# Designing a minibinder against a Bifidobacterium DUF559 protein

An exposed threonine offered both its hydroxyl and its backbone for hydrogen bonding at this site, in a loop beside a largely nonpolar helical surface. The target was a DUF559 domain-containing protein from Bifidobacterium, possibly just one domain of it, and the binder had 81 residues. All structures and binding outcomes here were computed, not measured.

Target sequence: MRLVLWPGPQNHVSAYPGRLRCTDPVTTWAMHANRLEDEELVVLGDSMMRRNGRLKRAGLEDFQLYVDRLDDLERYADLKRTRAIRGITKMRRAIRLMREDTDSSQETRTRIALMRYGLPCPEVNHPIRIGRSSQMFLADMAYPDLKVIVEYDGRHHASQWLADIKRREALEDEGWLYVQVTAENLADESSQEMLAERVAQRMSRHSAKPVKLRDRMIVREIVDGRRKHG

Starting binder: MAIPVVPDKDGKNFGLSVVFKDKDGDFHFEQYEVEFDSFEELIEFIKELVKEIAEEYGISVSEDAEIEEDEDGYYYIIDFN

Predicted starting complex, target first:
């Protein structure tokens, strides 16, 4: 366990006004950037922007403003720096893949796994009207133009399982194609590729041309490599 | 698991912002405000806190993790795993 000086700005929150302060979620996320793998930095960022309002601690703009401050600080304070701010490029890449309103970290990992094989970023927390009811189903991930739902299966209470089965049947009756994801599907690269292939096959059933995977990409390639040539 | 620590001007009061992953891979963010007479007491508190979190959330903590000081004399707590 090592304490290292954070040379960047520190935004603070306090449970008690005018007393001790803890680093806020965005500052804390930035402090972890150099230690976390690129994907895990995205996952941490999404975890601070949950759909549940009690767990939503920041929005994407807050992260973007903070990283922009780090750039300004480095340019302005280059005369007397004790330490360089590490991980700014990782932070910018992460922000481009981060999405508000997820419900769990495994949803984020599923989303990234699909993009690693060249699938477009799905819509997060997509509302779907079931039948004539005013009640909405909130899909973890969706490709609405192709009517494909991707859901991460967490543990459920038994009574919730029966309701979920009926809801899935209703969605399928409306023409939605459903892919269920478990931790095993995310366990390694081979399993993630098989998952991405299953999603691509569903997308292809509703697409004019077959949806094909690409070779597995690292996070940098998802963000930078293809868009520079496009 | 990593724990950024923010000392006050007197070096006795600490704000801890704790980030960890549970056994299902979900990130948690928890904050603590603590006061100790010495840095050694802070380190012992953090070691106990890590054990309590590990037990509560069913996660593994590396027993070989070392505590290191930065040459600048400030500290950022690095994940044990």

The starting binder presented its β-strands to the site and served as the first template, meaning the best design so far, on which each variant was built. All substitutions were in the binder.

## The threonine loop and neighbouring helices

V6L/N13G/S17A/Q31H was predicted to weaken binding. In strand 2, binder S17 had hydrogen bonded to the side chain and backbone of target T23, which alanine could not do. G13 largely gave up target L20, while L6 added contact with target T23 and H31 kept the glutamine's interactions. The missing serine hydroxyl was a plausible cause, though it was not tested alone.

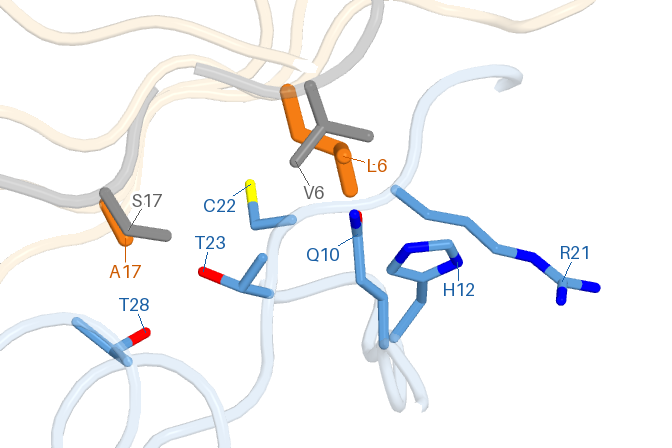
V6L and S17A near target H12, T23 and T28, with old side chains in gray, new ones in orange and target residues in blue. Throughout, dashed lines are the polar contacts of just the one model drawn; a bond that most other predictions lack is treated as absent in the text.

With F29R/I78A, the modelled interaction got much weaker. Binder F29, in strand 3, had nestled among target P25, T28, M48 and R57. Arginine gained a hydrogen bond to the target T23 backbone but lost T28 and R57, probably a poor trade for a ring that fitted there. A78 also relinquished most of its contact with target R35.

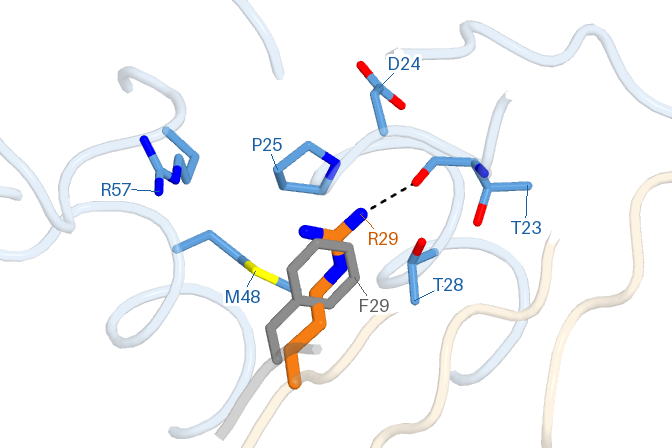
F29R among target T23, P25, T28, M48 and R57.

V5I/D79S ranked about level with the template, which was retained. Binder position 5, in strand 1, made no lasting contact either way, and position 79, in strand 5, lost only a glancing approach to target R35.

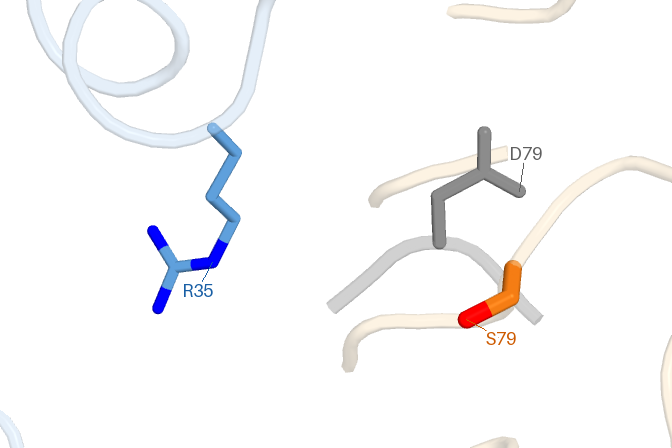
D79S beside target R35.

F14L/V19M/D70Y/Y76G ranked far lower. Binder Y76, in strand 5, had covered target L3, V4 and M31, and glycine left that nonpolar patch almost bare. The new contact between binder Y70 and target L5 apparently did not compensate. L14 and M19 behaved much like their predecessors, but binder S17 lost its bond to the target T23 side chain.

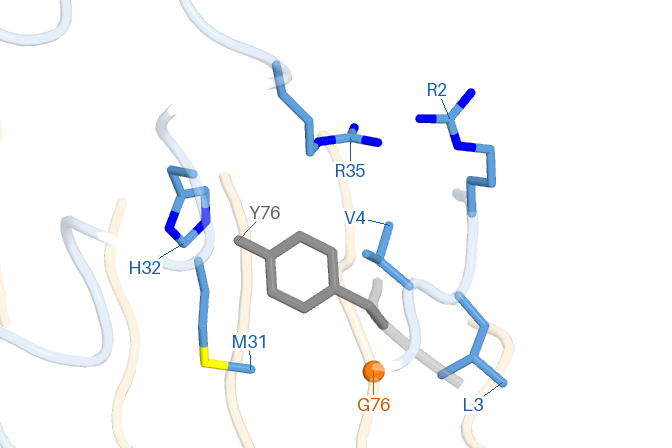
Y76G near target L3, V4 and M31.

## The central strands and the helical patch

F27I/Y74R was predicted to bind more weakly. In strand 3, binder F27 had rested against target V43 and L44. Isoleucine kept V43 and the backbone hydrogen bond to target S105 but exchanged L44 for S47, suggesting that a short, branched side chain covered the patch less well. Loop position 74 lost only a faint contact with target L3.

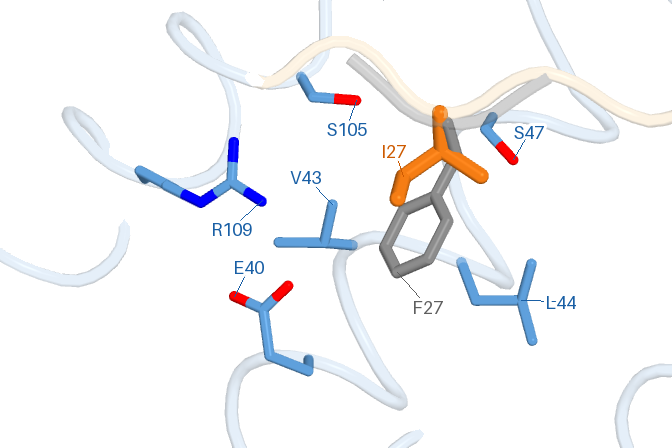
F27I near target V43, L44, S47 and S105.

V19Y/E33V ranked much lower. The model could not place this variant reliably, so its contacts were unknown. Binder V19, in strand 2, had fitted against target H32 and L44, where tyrosine may have been too bulky. The replacement of binder E33, which had lain against target L20, could also have mattered.

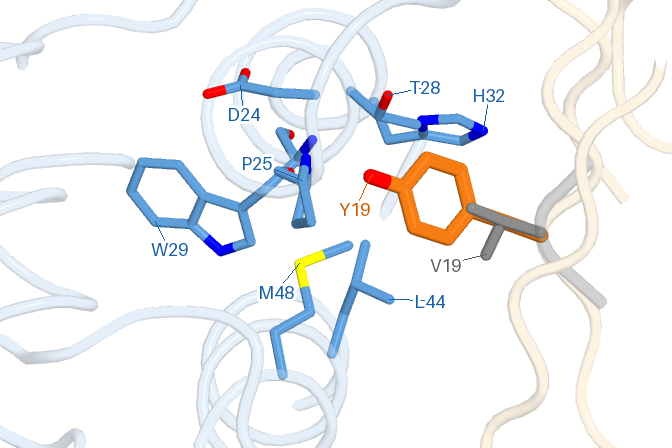
V19Y near target T28, H32 and L44, with the variant laid onto the earlier design's pose.

The modelled interaction got weaker with F27M/F29N. Binder M27 preserved the phenylalanine's contacts, while N29 hydrogen bonded to target R57 and kept M48 but let go of P25 and T28. The binder shifted, and its S17 switched from target T23 to T28. New polar bonds seemingly did not make up for the lost rings and the altered pose.

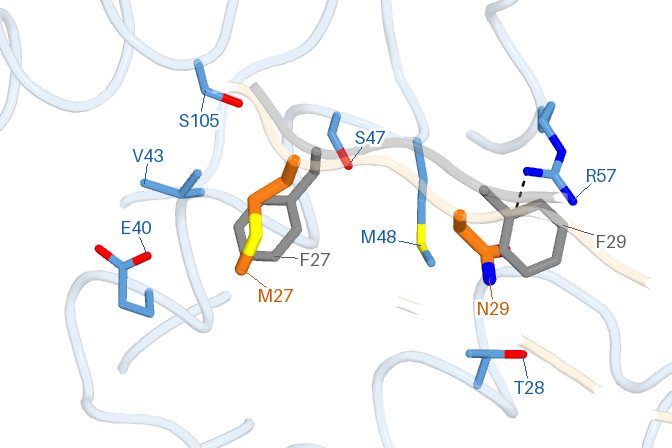
F27M and F29N near target V43, M48, R57 and S105.

P4I/F27Y was predicted to strengthen binding greatly and became the template. Binder Y27 retained the contacts with target V43, L44 and S105 and added a hydrogen bond to target E40. Tyrosine suited a nonpolar patch edged by a carboxylate, offering a ring for one and a hydroxyl for the other. In strand 1, I4 met target T28 and M31 as proline had, and may have favored strand geometry. Binder D24 also gained a salt bridge to target R155. Neither substitution was tested alone, so the credit could not be divided.

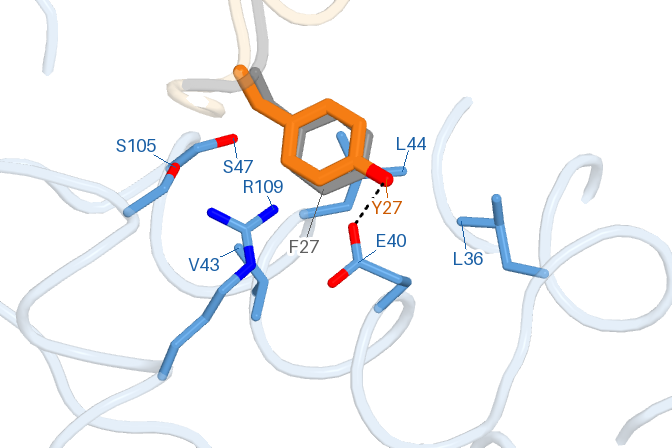
F27Y near target E40, V43, L44 and S105.

## Strand 3 and the polar rim

S17T/D26S/Y27W/Y75F was predicted to bind far more weakly than the new template. Binder W27 still hydrogen bonded to target E40 and reached L36, but its backbone bond to S105 disappeared, as did the bond that binder D26 had made to that serine. T17 failed to reproduce the bonds to target T23 despite having a hydroxyl. F75 lost the tyrosine's hydrogen bond to the target W6 backbone and its contact with M31. Any of these losses could have contributed.

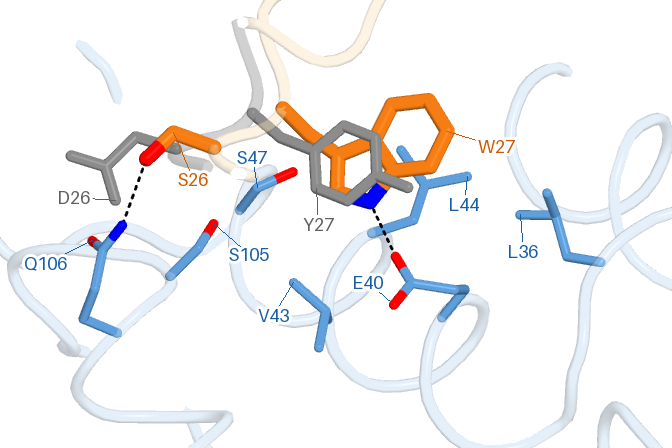
Y27W and D26S near target L36, E40, L44 and S105.

D8S/D24N/D26E/E68M left predicted binding essentially unchanged and was not carried forward. The longer binder E26 kept the backbone bond to target S105, added one to its side chain and formed a salt bridge with target R50. M68 picked up target V4. Meanwhile, N24 lost the salt bridge to target R155 and S8 left target L20, so gains and losses may have cancelled.

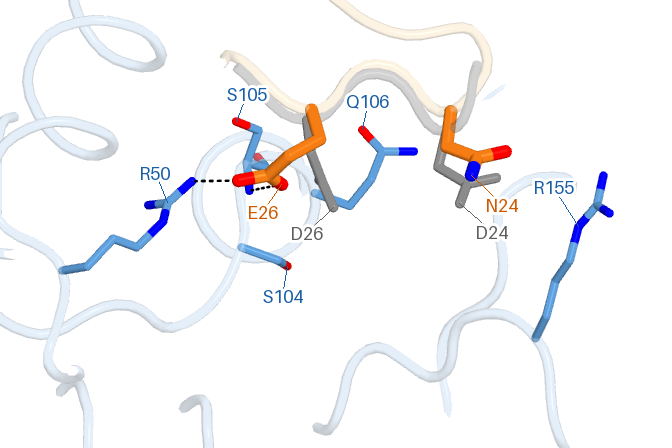
D26E and D24N near target R50, S105, Q106 and R155.

A2T/G25E/D64E/D72N ranked higher and became the template. In strand 1, binder T2 settled against target H32, which alanine had only grazed. E25 kept glycine's backbone hydrogen bond to target R109, where a negative charge might be welcome, although no salt bridge appeared. Loop residues E64 and N72 had no persistent contacts. The pose shifted, bringing binder N13 against target R21 and binder I77 against target M31, while the salt bridge to target R155 was lost. The contacts did not single out a cause.

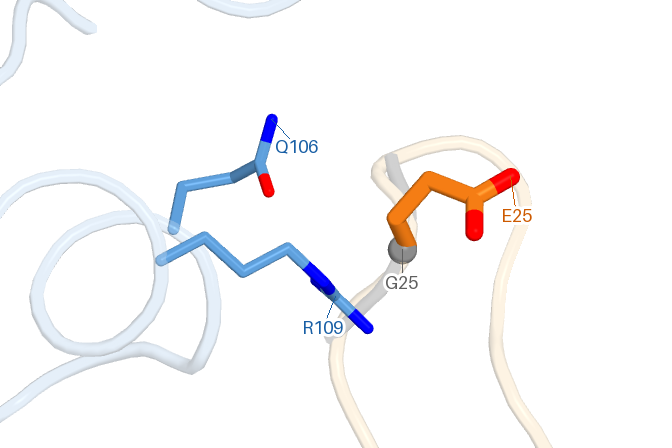
G25E beside target Q106 and R109.

## The sheet along the target's arginine and threonine loop

For V6A/F29L/Q31Y/E33Y, the modelled interaction got much weaker. Binder L29 kept target P25 and a backbone bond to R57 but lost the ring's packing with T28, M48 and R57, so hydrophobicity alone seemed insufficient. Y31 forfeited glutamine's hydrogen bond to the target T23 backbone. In the shifted pose, Y33 gained contacts with target R19 and L20, while A6 stayed marginal.

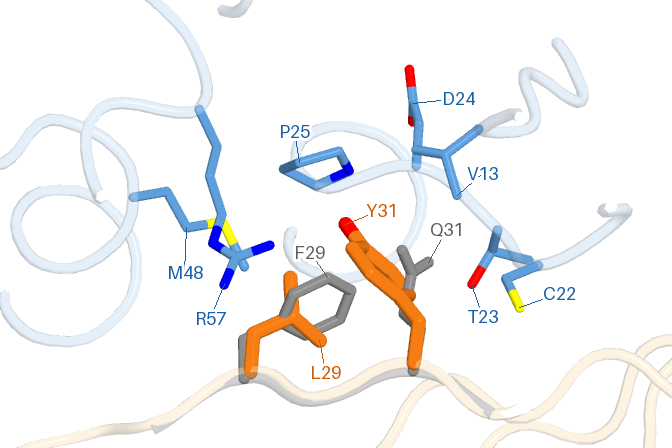
F29L and Q31Y near target C22, T23, P25, M48 and R57.

G15A/Y27F/E33F/F36A was predicted to weaken binding sharply. Restoring phenylalanine at binder position 27 kept target V43 and L44 but removed the interaction with E40. Binder A15 and F33 both moved against target C22, binder Q31 lost that contact and the pose shifted. A36 stayed clear of the target. The result fitted a role for the tyrosine hydroxyl without isolating it.

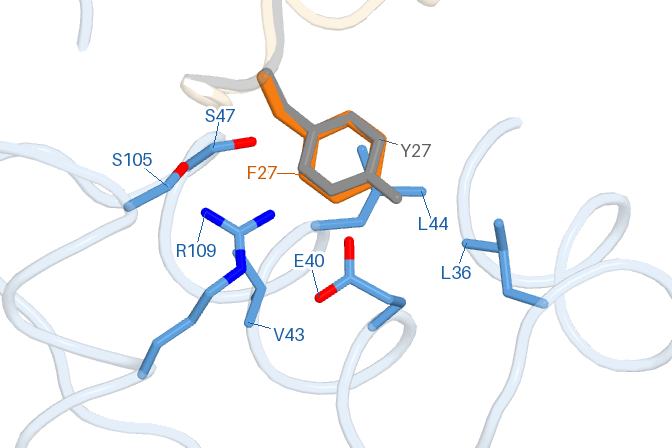
Y27F near target E40, V43 and L44.

I4E/V6F/E33F/Y74R ranked far below the template. Binder E4 hydrogen bonded to target T23 and T28, but put a charge beside target M31 where isoleucine had provided nonpolar contact, which was probably costly. F6 met target H12 and R21, F33 spread across target L20, R21 and C22, and R74 stayed out of contact. The binder moved, losing the salt bridge between its E68 and target R35.

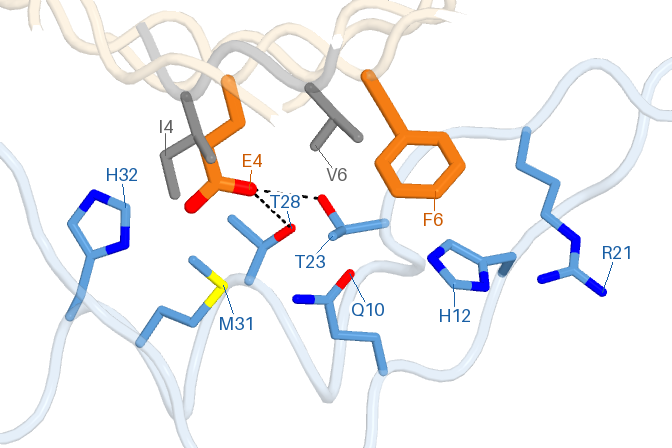
I4E and V6F near target H12, R21, T23, T28 and M31.

G15A/S17A/E33F/V50A was predicted to bind more weakly. Binder A17 again lacked the hydrogen bonds to target T23. F33 now met target W6, while A15 and the helix residue A50 made no stable contact. As the pose shifted, binder T2, N13 and Q31 slipped from target H32, R21 and C22, respectively, so the serine may have been only part of the explanation.

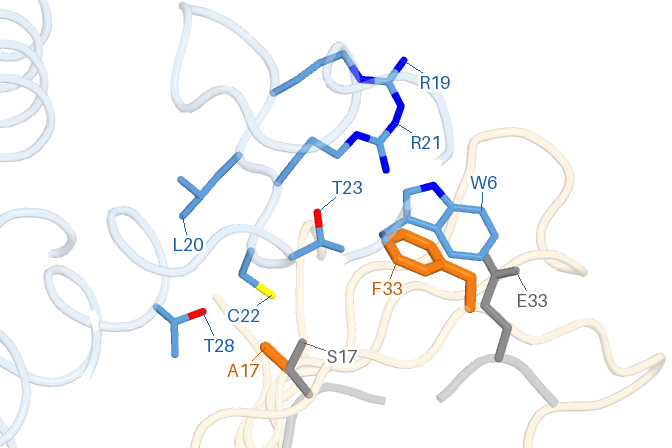
E33F and S17A near target W6, L20, T23 and T28.

## The complete interface

The best design carried A2T/P4I/G25E/F27Y/D64E/D72N. It ranked far higher than the start, and its interface was predicted with confidence.

Final binder: MTIIVVPDKDGKNFGLSVVFKDKDEDYHFEQYEVEFDSFEELIEFIKELVKEIAEEYGISVSEEAEIEEDENGYYYIIDFN

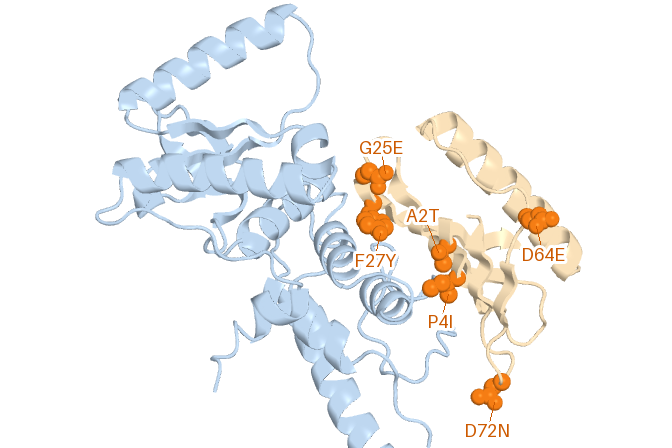
The whole final complex, with the target in pale blue, the binder in pale orange and side chains that differ from the start as orange spheres.

The predictions favored an aromatic pair on binder strand 3: tyrosine at 27, covering target V43 and L44 while bonding to E40, and phenylalanine at 29, among target P25, T28, M48 and R57. Around these, they favored serine at 17 and glutamine at 31 to hydrogen bond with target T23, isoleucine at 4 against target T28 and M31, and a compact valine at 19 against target H32. Binder positions 25 to 27 tied the strand to target R109 and S105 through hydrogen bonds involving the backbone. At the rim, binder K21 paired with target E40, binder E68 and D79 with target R35, and binder E71 with target R83, whereas the bridge to target R155 appeared dispensable.

Because substitutions always came in groups, the cautions are inferences. The predictions argued against replacing the binder's F29 or S17, using a nonaromatic residue or tryptophan at 27, putting a charge at 4 or bulk at 19, and stripping the side chain from 76. Extra aromatic contact at binder position 33 never accompanied a higher ranking.